The target is glutathione-specific gamma-glutamylcyclotransferase from Reinekea.

Target sequence: MPWHQANNRIKQLVDSDIDIDHSSLLTDVLRTMGLKPEDRVRYFAYGSQIWAPCFEHSHQAVATVDDFRREYCVLSYLYRGTDRHPGLVLGLQGQPGAQVQGMVFEISVQDLASIFKQEMLTNVYYPAWVVTRSQSEPTPDSAAAPTKQPPERALTFIARGCSDHCVRLSLAQQADLILSAEGARGSSLAYFQQTQHALQQAGVPDEQLSELEQLINQRLAEHS

Starting nanobody, numbered sequentially along its chain: EVQLVESGGGLVQAGGSLRLSCAASGFTFPTLRSDWYRQAPGKQRVVVASIKNNGYIDYSNSVKGRFTISRDNAKNTVYLQMNSLKPEDTAVYYCAARVFISDTLGVYYYWGQGTQVTVSS

A model of the two together, with the target as the first chain:
Amino acid sequence: MPWHQANNRIKQLVDSDIDIDHSSLLTDVLRTMGLKPEDRVRYFAYGSQIWAPCFEHSHQAVATVDDFRREYCVLSYLYRGTDRHPGLVLGLQGQPGAQVQGMVFEISVQDLASIFKQEMLTNVYYPAWVVTRSQSEPTPDSAAAPTKQPPERALTFIARGCSDHCVRLSLAQQADLILSAEGARGSSLAYFQQTQHALQQAGVPDEQLSELEQLINQRLAEHS
Amino acid sequence: EVQLVESGGGLVQAGGSLRLSCAASGFTFPTLRSDWYRQAPGKQRVVVASIKNNGYIDYSNSVKGRFTISRDNAKNTVYLQMNSLKPEDTAVYYCAARVFISDTLGVYYYWGQGTQVTVSS
């Protein structure tokens, strides 16, 4: 999949300045696609925003992003774990030949700003424009301004490989953390189970997440 | 138990090279993160190179372009190739690792004993 030059520039900015002003970054991201504050934006959700969106939306559809994989690759030291016993949450990572299915939402720039604030809080992600393949086209709200971005592109958040919180664990290690960690927003297990439920309800199961679920369920049965 | 053991230090002339090794036991590579630190006489211990389990590498500005960190998972060892050595590189070099330990379900940071590198002018 071709990488957008603007995505690389944004990644370098975030990697070089962990204290970067998130409002200024959002402005730069919107400018990349010629978007103004009154425009609608396509947002690709692959994790908790599918089942607990922090935004209002006029439309949603299943979509596929090529050359990425979804993985429990982000240690959670506050929301789904603690400093001594971190949990795991999802991230996207580049992988040629892979694909990931999630939900595309059409949202306001104001709602995108709320997502930006939440996803950039721990500085583990960077925003990026990705190409989506939709199985059905979103139907825009008749009262909403049409989006100016190409229909096949959406904003998403990619895990920063250089972050100390970004890891690659075996399925057994992922299960260990998910089964045991708990933080300010609940257990890592609850996060995992809600995510699996939402993906199944949307009809977009992920093979690696299914293997991890089988392992987790097996271990839960052994403890009951 | 987790152990990290450095080797490969010694005395070398300025402009020379050394290769440090850090052998691990009590777990398998890759660790979450492996670091090389150094401590010059009378100074604080500082990081010079890091390699993460996802392959991401970082260097301090003082060694960038001269030192190379690498990992051999089959040998359970992390290396530091040090080229174009200068007298200011004289220090005790420490291997350190951030490790997930499944028995305790925790993340821990371990240090080796250190190996002396001396660069003569």

Every structure and binding effect described here is a computer prediction rather than a measurement.

What does Y56I do in the nanobody's CDR2 loop? Computed binding goes down relative to the starting design, which remains the parent, the best design so far. Tyr56 lies against the target's Gly161 and Cys162, and a flat ring may cover the exposed backbone around a glycine better than branched isoleucine can. The variant has no reliable bound structure, so this is only an inference.

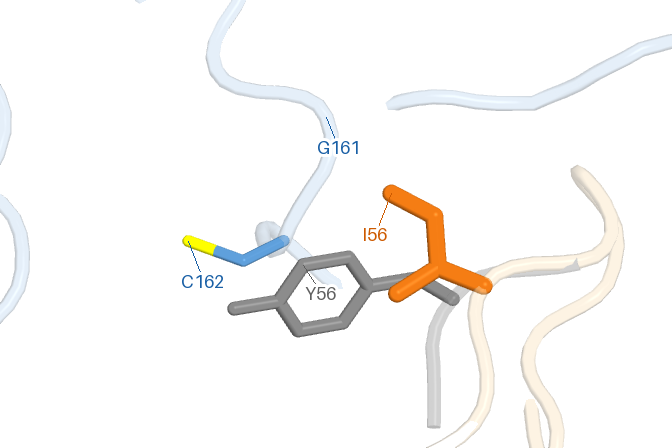
Y56I beside target Gly161 and Cys162, with the old side chain in gray, the new one in orange and target residues in blue. The close-ups each come from a single predicted structure, whose polar contacts are dashed; the description keeps to bonds found in a majority of the models.

How about a charge at the same spot, with Y56D? This design is a poorer predicted binder than the parent. Its placement on the target is uncertain, but short, acidic aspartate offers little surface to replace the ring against Gly161 and Cys162.

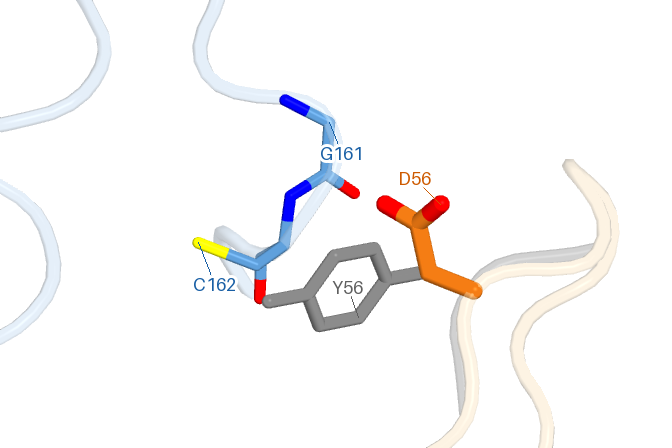
Y56D laid onto the parent's pose, near target Gly161 and Cys162.

And the neutral amide of Y56N? Computed binding falls here too, again without a dependable pose. With hydrophobic, charged and neutral polar replacements all behind, tyrosine's size and aromatic face probably matter, and Tyr56 stays.

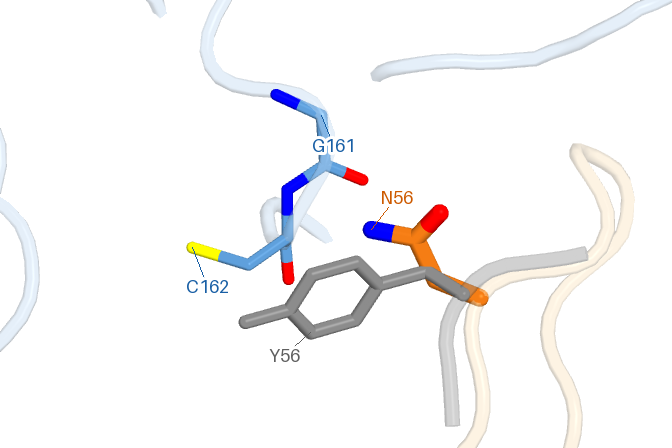
Y56N next to target Gly161 and Cys162.

What happens with R33Y, in CDR1? The result is a poorer predicted binder. The parent's Arg33 forms a salt bridge with target Asp164, which uncharged tyrosine cannot reproduce. Where the tyrosine would sit is unresolved.

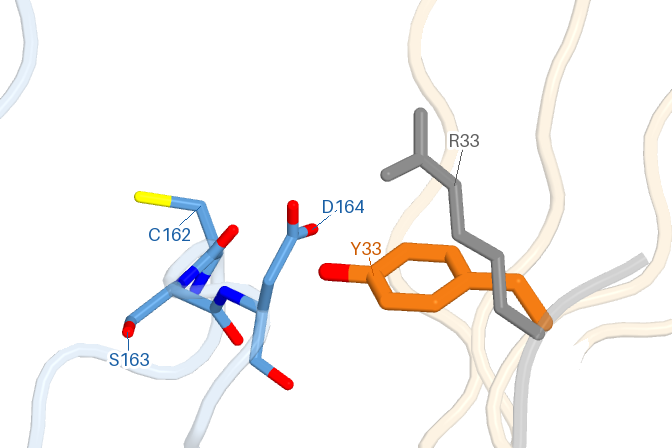
R33Y laid onto the parent's pose, with target Cys162, Ser163 and Asp164.

How does the charge reversal R98E fare in CDR3? Computed binding goes down. Arg98 donates hydrogen bonds to the target's Tyr77 and the backbone of Asp164. Glutamate's side chain cannot donate such bonds and might be repelled by the aspartate, though there is no trustworthy pose to confirm it.

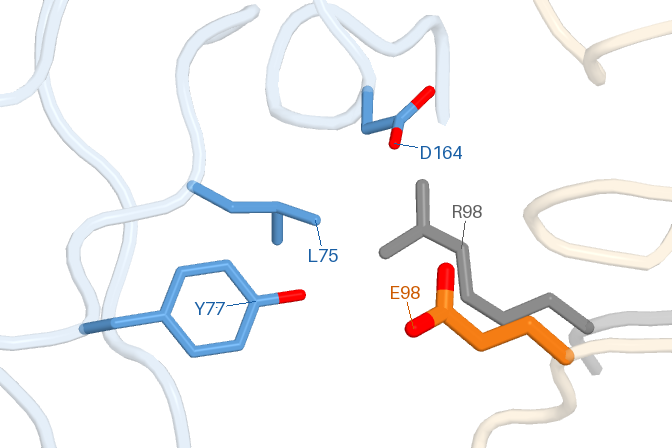
R98E among target Leu75, Tyr77 and Asp164.

What if K52R swaps one positive residue for another in CDR2? Computed binding is about the same, and the parent keeps its lysine. Lys52 hydrogen bonds to the target backbone at Ser163 and Cys166. Arginine instead bonds to the backbone of Cys162, rests against Cys162 and Asp164, and forms a salt bridge with the latter. Meanwhile, the nanobody's Arg98 loses its bond to the Asp164 backbone, so gains and losses may cancel.

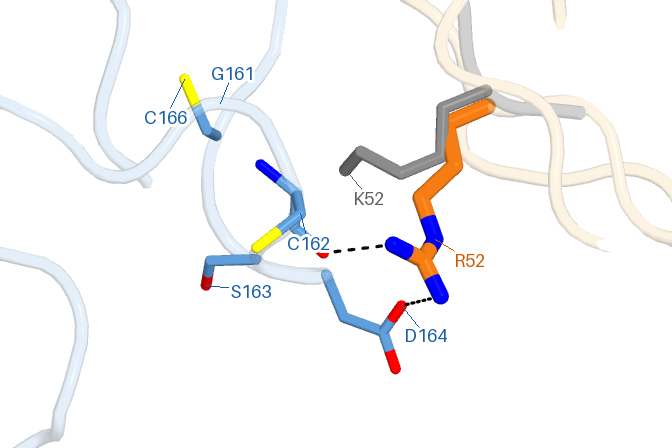
K52R alongside target Gly161 through Asp164 and Cys166.

What comes of N53Y, one position along? It makes a poorer predicted binder. Asn53 sits against target Arg168 and hydrogen bonds to its backbone. The variant cannot be placed with confidence, but tyrosine may be too bulky to preserve that close approach.

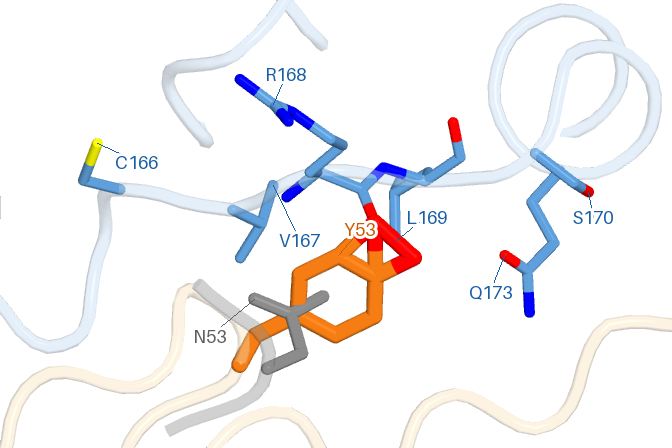
N53Y near target Cys166 through Ser170 and Gln173.

Back in CDR1, what does R33N do? Computed binding drops, and no convincing pose emerges. Asparagine can donate hydrogen bonds, but it lacks the reach and charge that pair Arg33 with target Asp164.

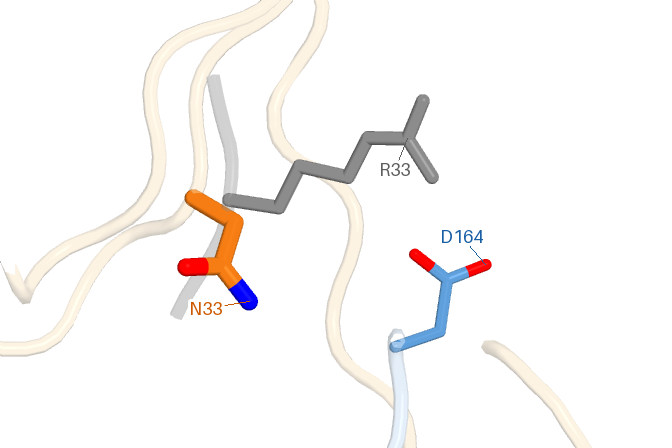
R33N laid onto the parent's pose, beside target Asp164.

What about a nonpolar ring there, with R33F? This is also a poorer predicted binder, with an uncertain pose. All three replacements for Arg33 remove its positive charge, making the lost salt bridge to target Asp164 the simplest shared explanation. The starting design is still the parent.

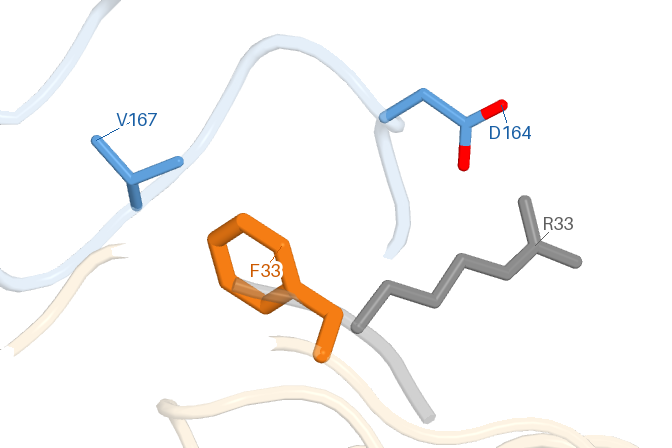
R33F laid onto the parent's pose, with target Asp164 and Val167.

How does P30I, also in CDR1, turn out? Computed binding goes up sharply, and this design becomes the parent. Pro30 has no consistent contact with the target, whereas isoleucine nestles against Gln173 in a target helix. Elsewhere, the nanobody's Asn54 gains contact with Val167, while its Leu105 loses a backbone hydrogen bond to His85 and contact with Asp176. The benefit may come from the new packing, from releasing proline's constraint on the loop, or both.

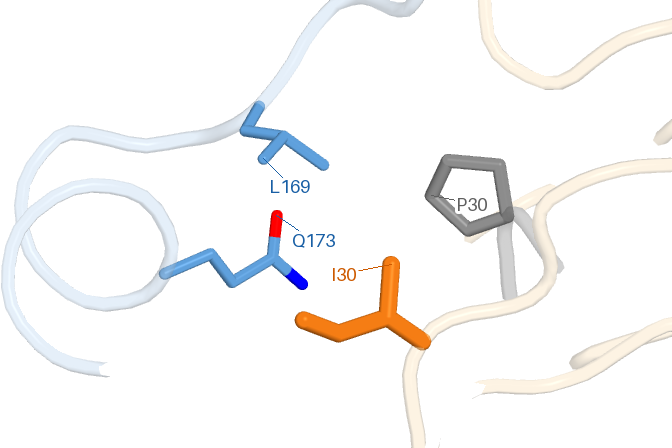
P30I with the old binder laid onto the new pose, near target Leu169 and Gln173.

What if I30N makes that position polar? Computed binding holds roughly level, so Ile30 stays. Asparagine still touches target Gln173 and adds hydrogen bonds to it and to the Arg168 backbone. The nanobody gains packing at Leu32, Arg98 and Phe100 but loses contacts at Asn54 and Val107. That two such different residues do about equally well suggests that reaching Gln173, or simply not being proline, matters more than hydrophobicity.

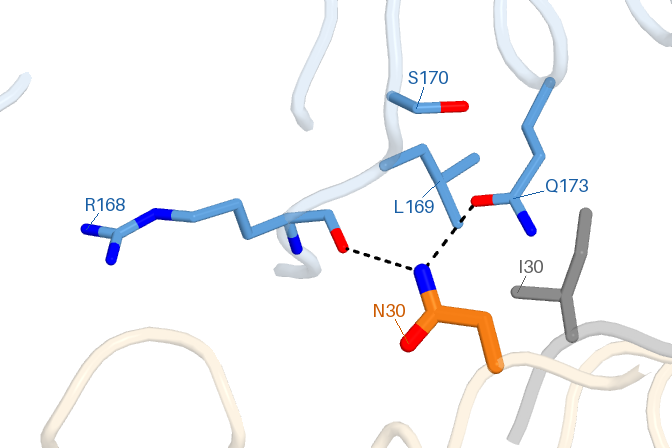
I30N beside target Arg168, Leu169, Ser170 and Gln173.

What is the effect of N54E in CDR2? The design is a far poorer predicted binder. In the parent, Asn54 hydrogen bonds to the target backbone at Gly161 and Cys166 and leans on Val167. Glutamate is longer, negatively charged and lacks the amide's donor group, so it probably fits this loop badly. Its own contacts cannot be reliably assigned.

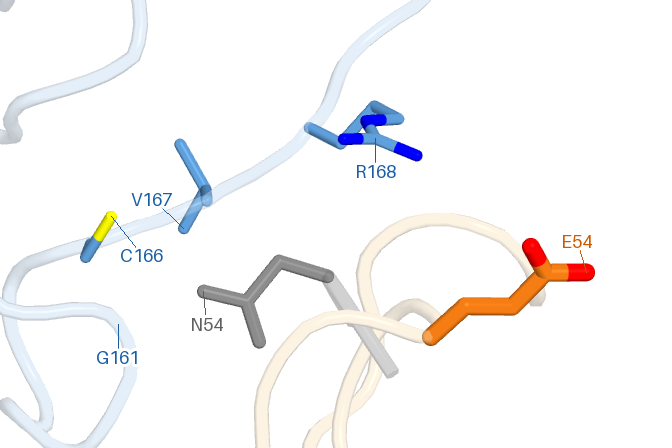
N54E laid onto the parent's pose, with target Gly161, Cys166, Val167 and Arg168.

How does F100I play out in CDR3? It gives a better predicted binder and is carried forward. Phe100 touches target His85 and Leu177, while isoleucine keeps only Leu177. The nanobody's Leu105 also shifts from His85 to Asp176. A smaller hydrophobic side chain may let CDR3 settle more comfortably against the target helix.

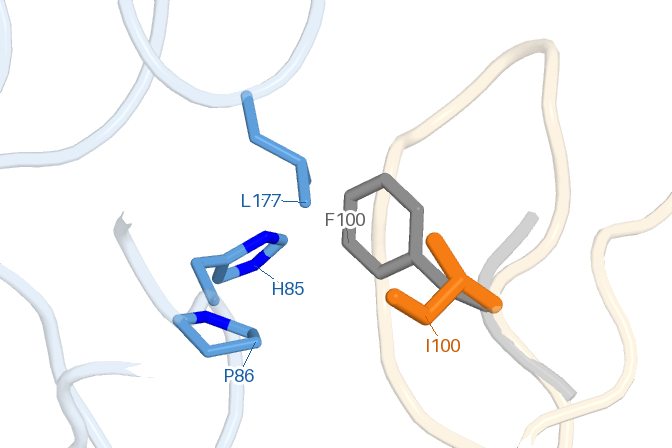
F100I near target His85, Pro86 and Leu177.

What does moving a side-chain branch do, with L32I in CDR1? Computed binding rises, making this the new parent. Leu32 contacts target Leu75, and isoleucine keeps that contact while adding Asp164. The nanobody's Arg33 now presses against Asp164 too, although its Lys52 loses a salt bridge to that residue. A snugger fit around the aspartate plausibly outweighs the loss.

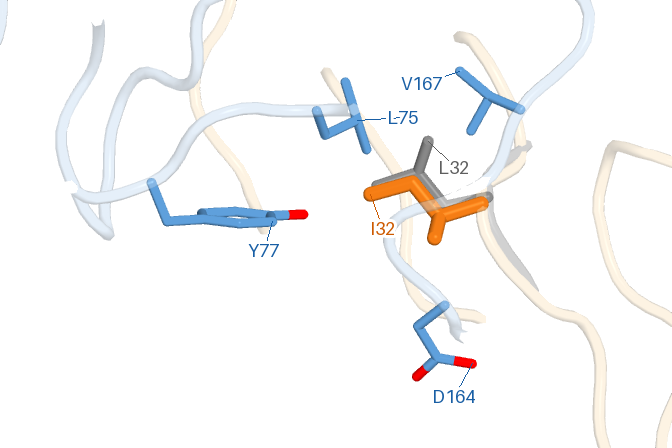
L32I among target Leu75, Tyr77, Asp164 and Val167.

With Ile32 in place, what does I100F do? Computed binding goes down steeply, and Ile100 stays. The restored ring keeps target Leu177 and adds Pro86, but the nanobody's Leu105 loses its hold on Leu177. In both comparisons at position 100, phenylalanine reaches more of the target yet does worse, perhaps because it disturbs Leu105.

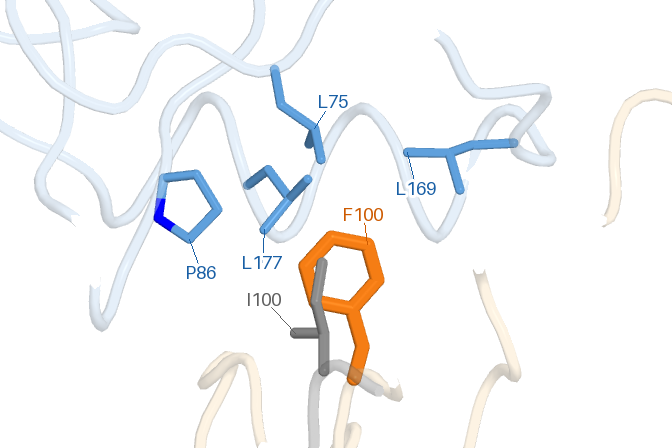
I100F with target Leu75, Pro86, Leu169 and Leu177.

And T104G, further along CDR3? This design is a poorer predicted binder, so the change is not kept. Threonine and glycine both only graze target His85, so direct contacts do not explain the result. The neighboring Leu105 does lose contact with target Asp176, possibly because glycine loosens the loop.

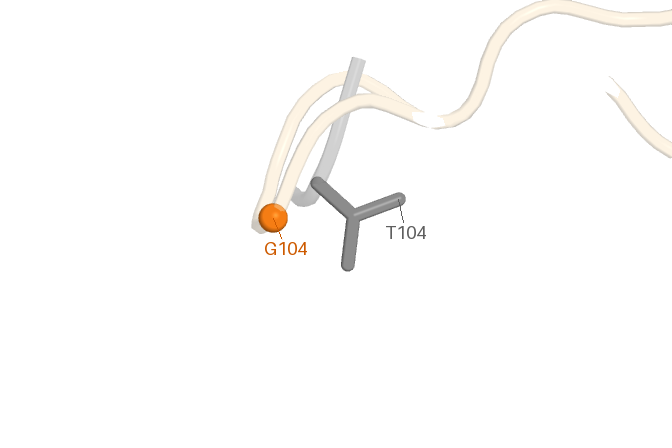
T104G, with no target residue close enough to be drawn.

The best design overall carries P30I, L32I and F100I. It is a far better predicted binder than the start, and its interface is modelled with confidence.

Final sequence: EVQLVESGGGLVQAGGSLRLSCAASGFTFITIRSDWYRQAPGKQRVVVASIKNNGYIDYSNSVKGRFTISRDNAKNTVYLQMNSLKPEDTAVYYCAARVIISDTLGVYYYWGQGTQVTVSS

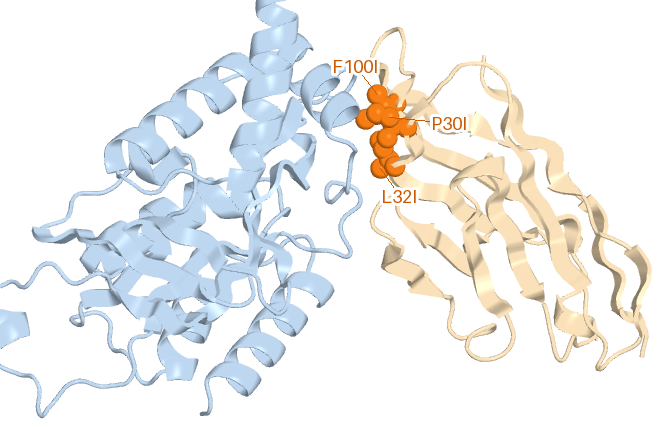
The final complex, with the target in pale blue, the nanobody in pale orange and side chains that differ from the start as orange spheres.

The predictions favor a binder that grips the target loop from Gly161 to Arg168 with well-matched, mostly polar side chains. On the nanobody, that means a positive Arg33 facing Asp164, compact asparagines at 53 and 54 to hydrogen bond with the target backbone, and Tyr56 to cover Gly161 and Cys162. Position 52 accepts lysine or arginine. Arginine is preferred to glutamate at 98 in the starting design, although it is not among the final design's main contacts.

Around that loop, the predictions favor medium-sized side chains: isoleucine or asparagine at 30 against target Gln173, Ile32 against Leu75 and Asp164, and Ile100 and Leu105 on the helix bearing Asp176 and Leu177. The nanobody's Val107, which like Leu105 is never varied, rests on target Pro86 and pairs backbones with Arg84. The choices to avoid, by these predictions, are proline at 30, an uncharged residue at 33, a bulky ring at 53 or 100, glutamate at 54 or 98, a small nonaromatic residue at 56 and glycine at 104.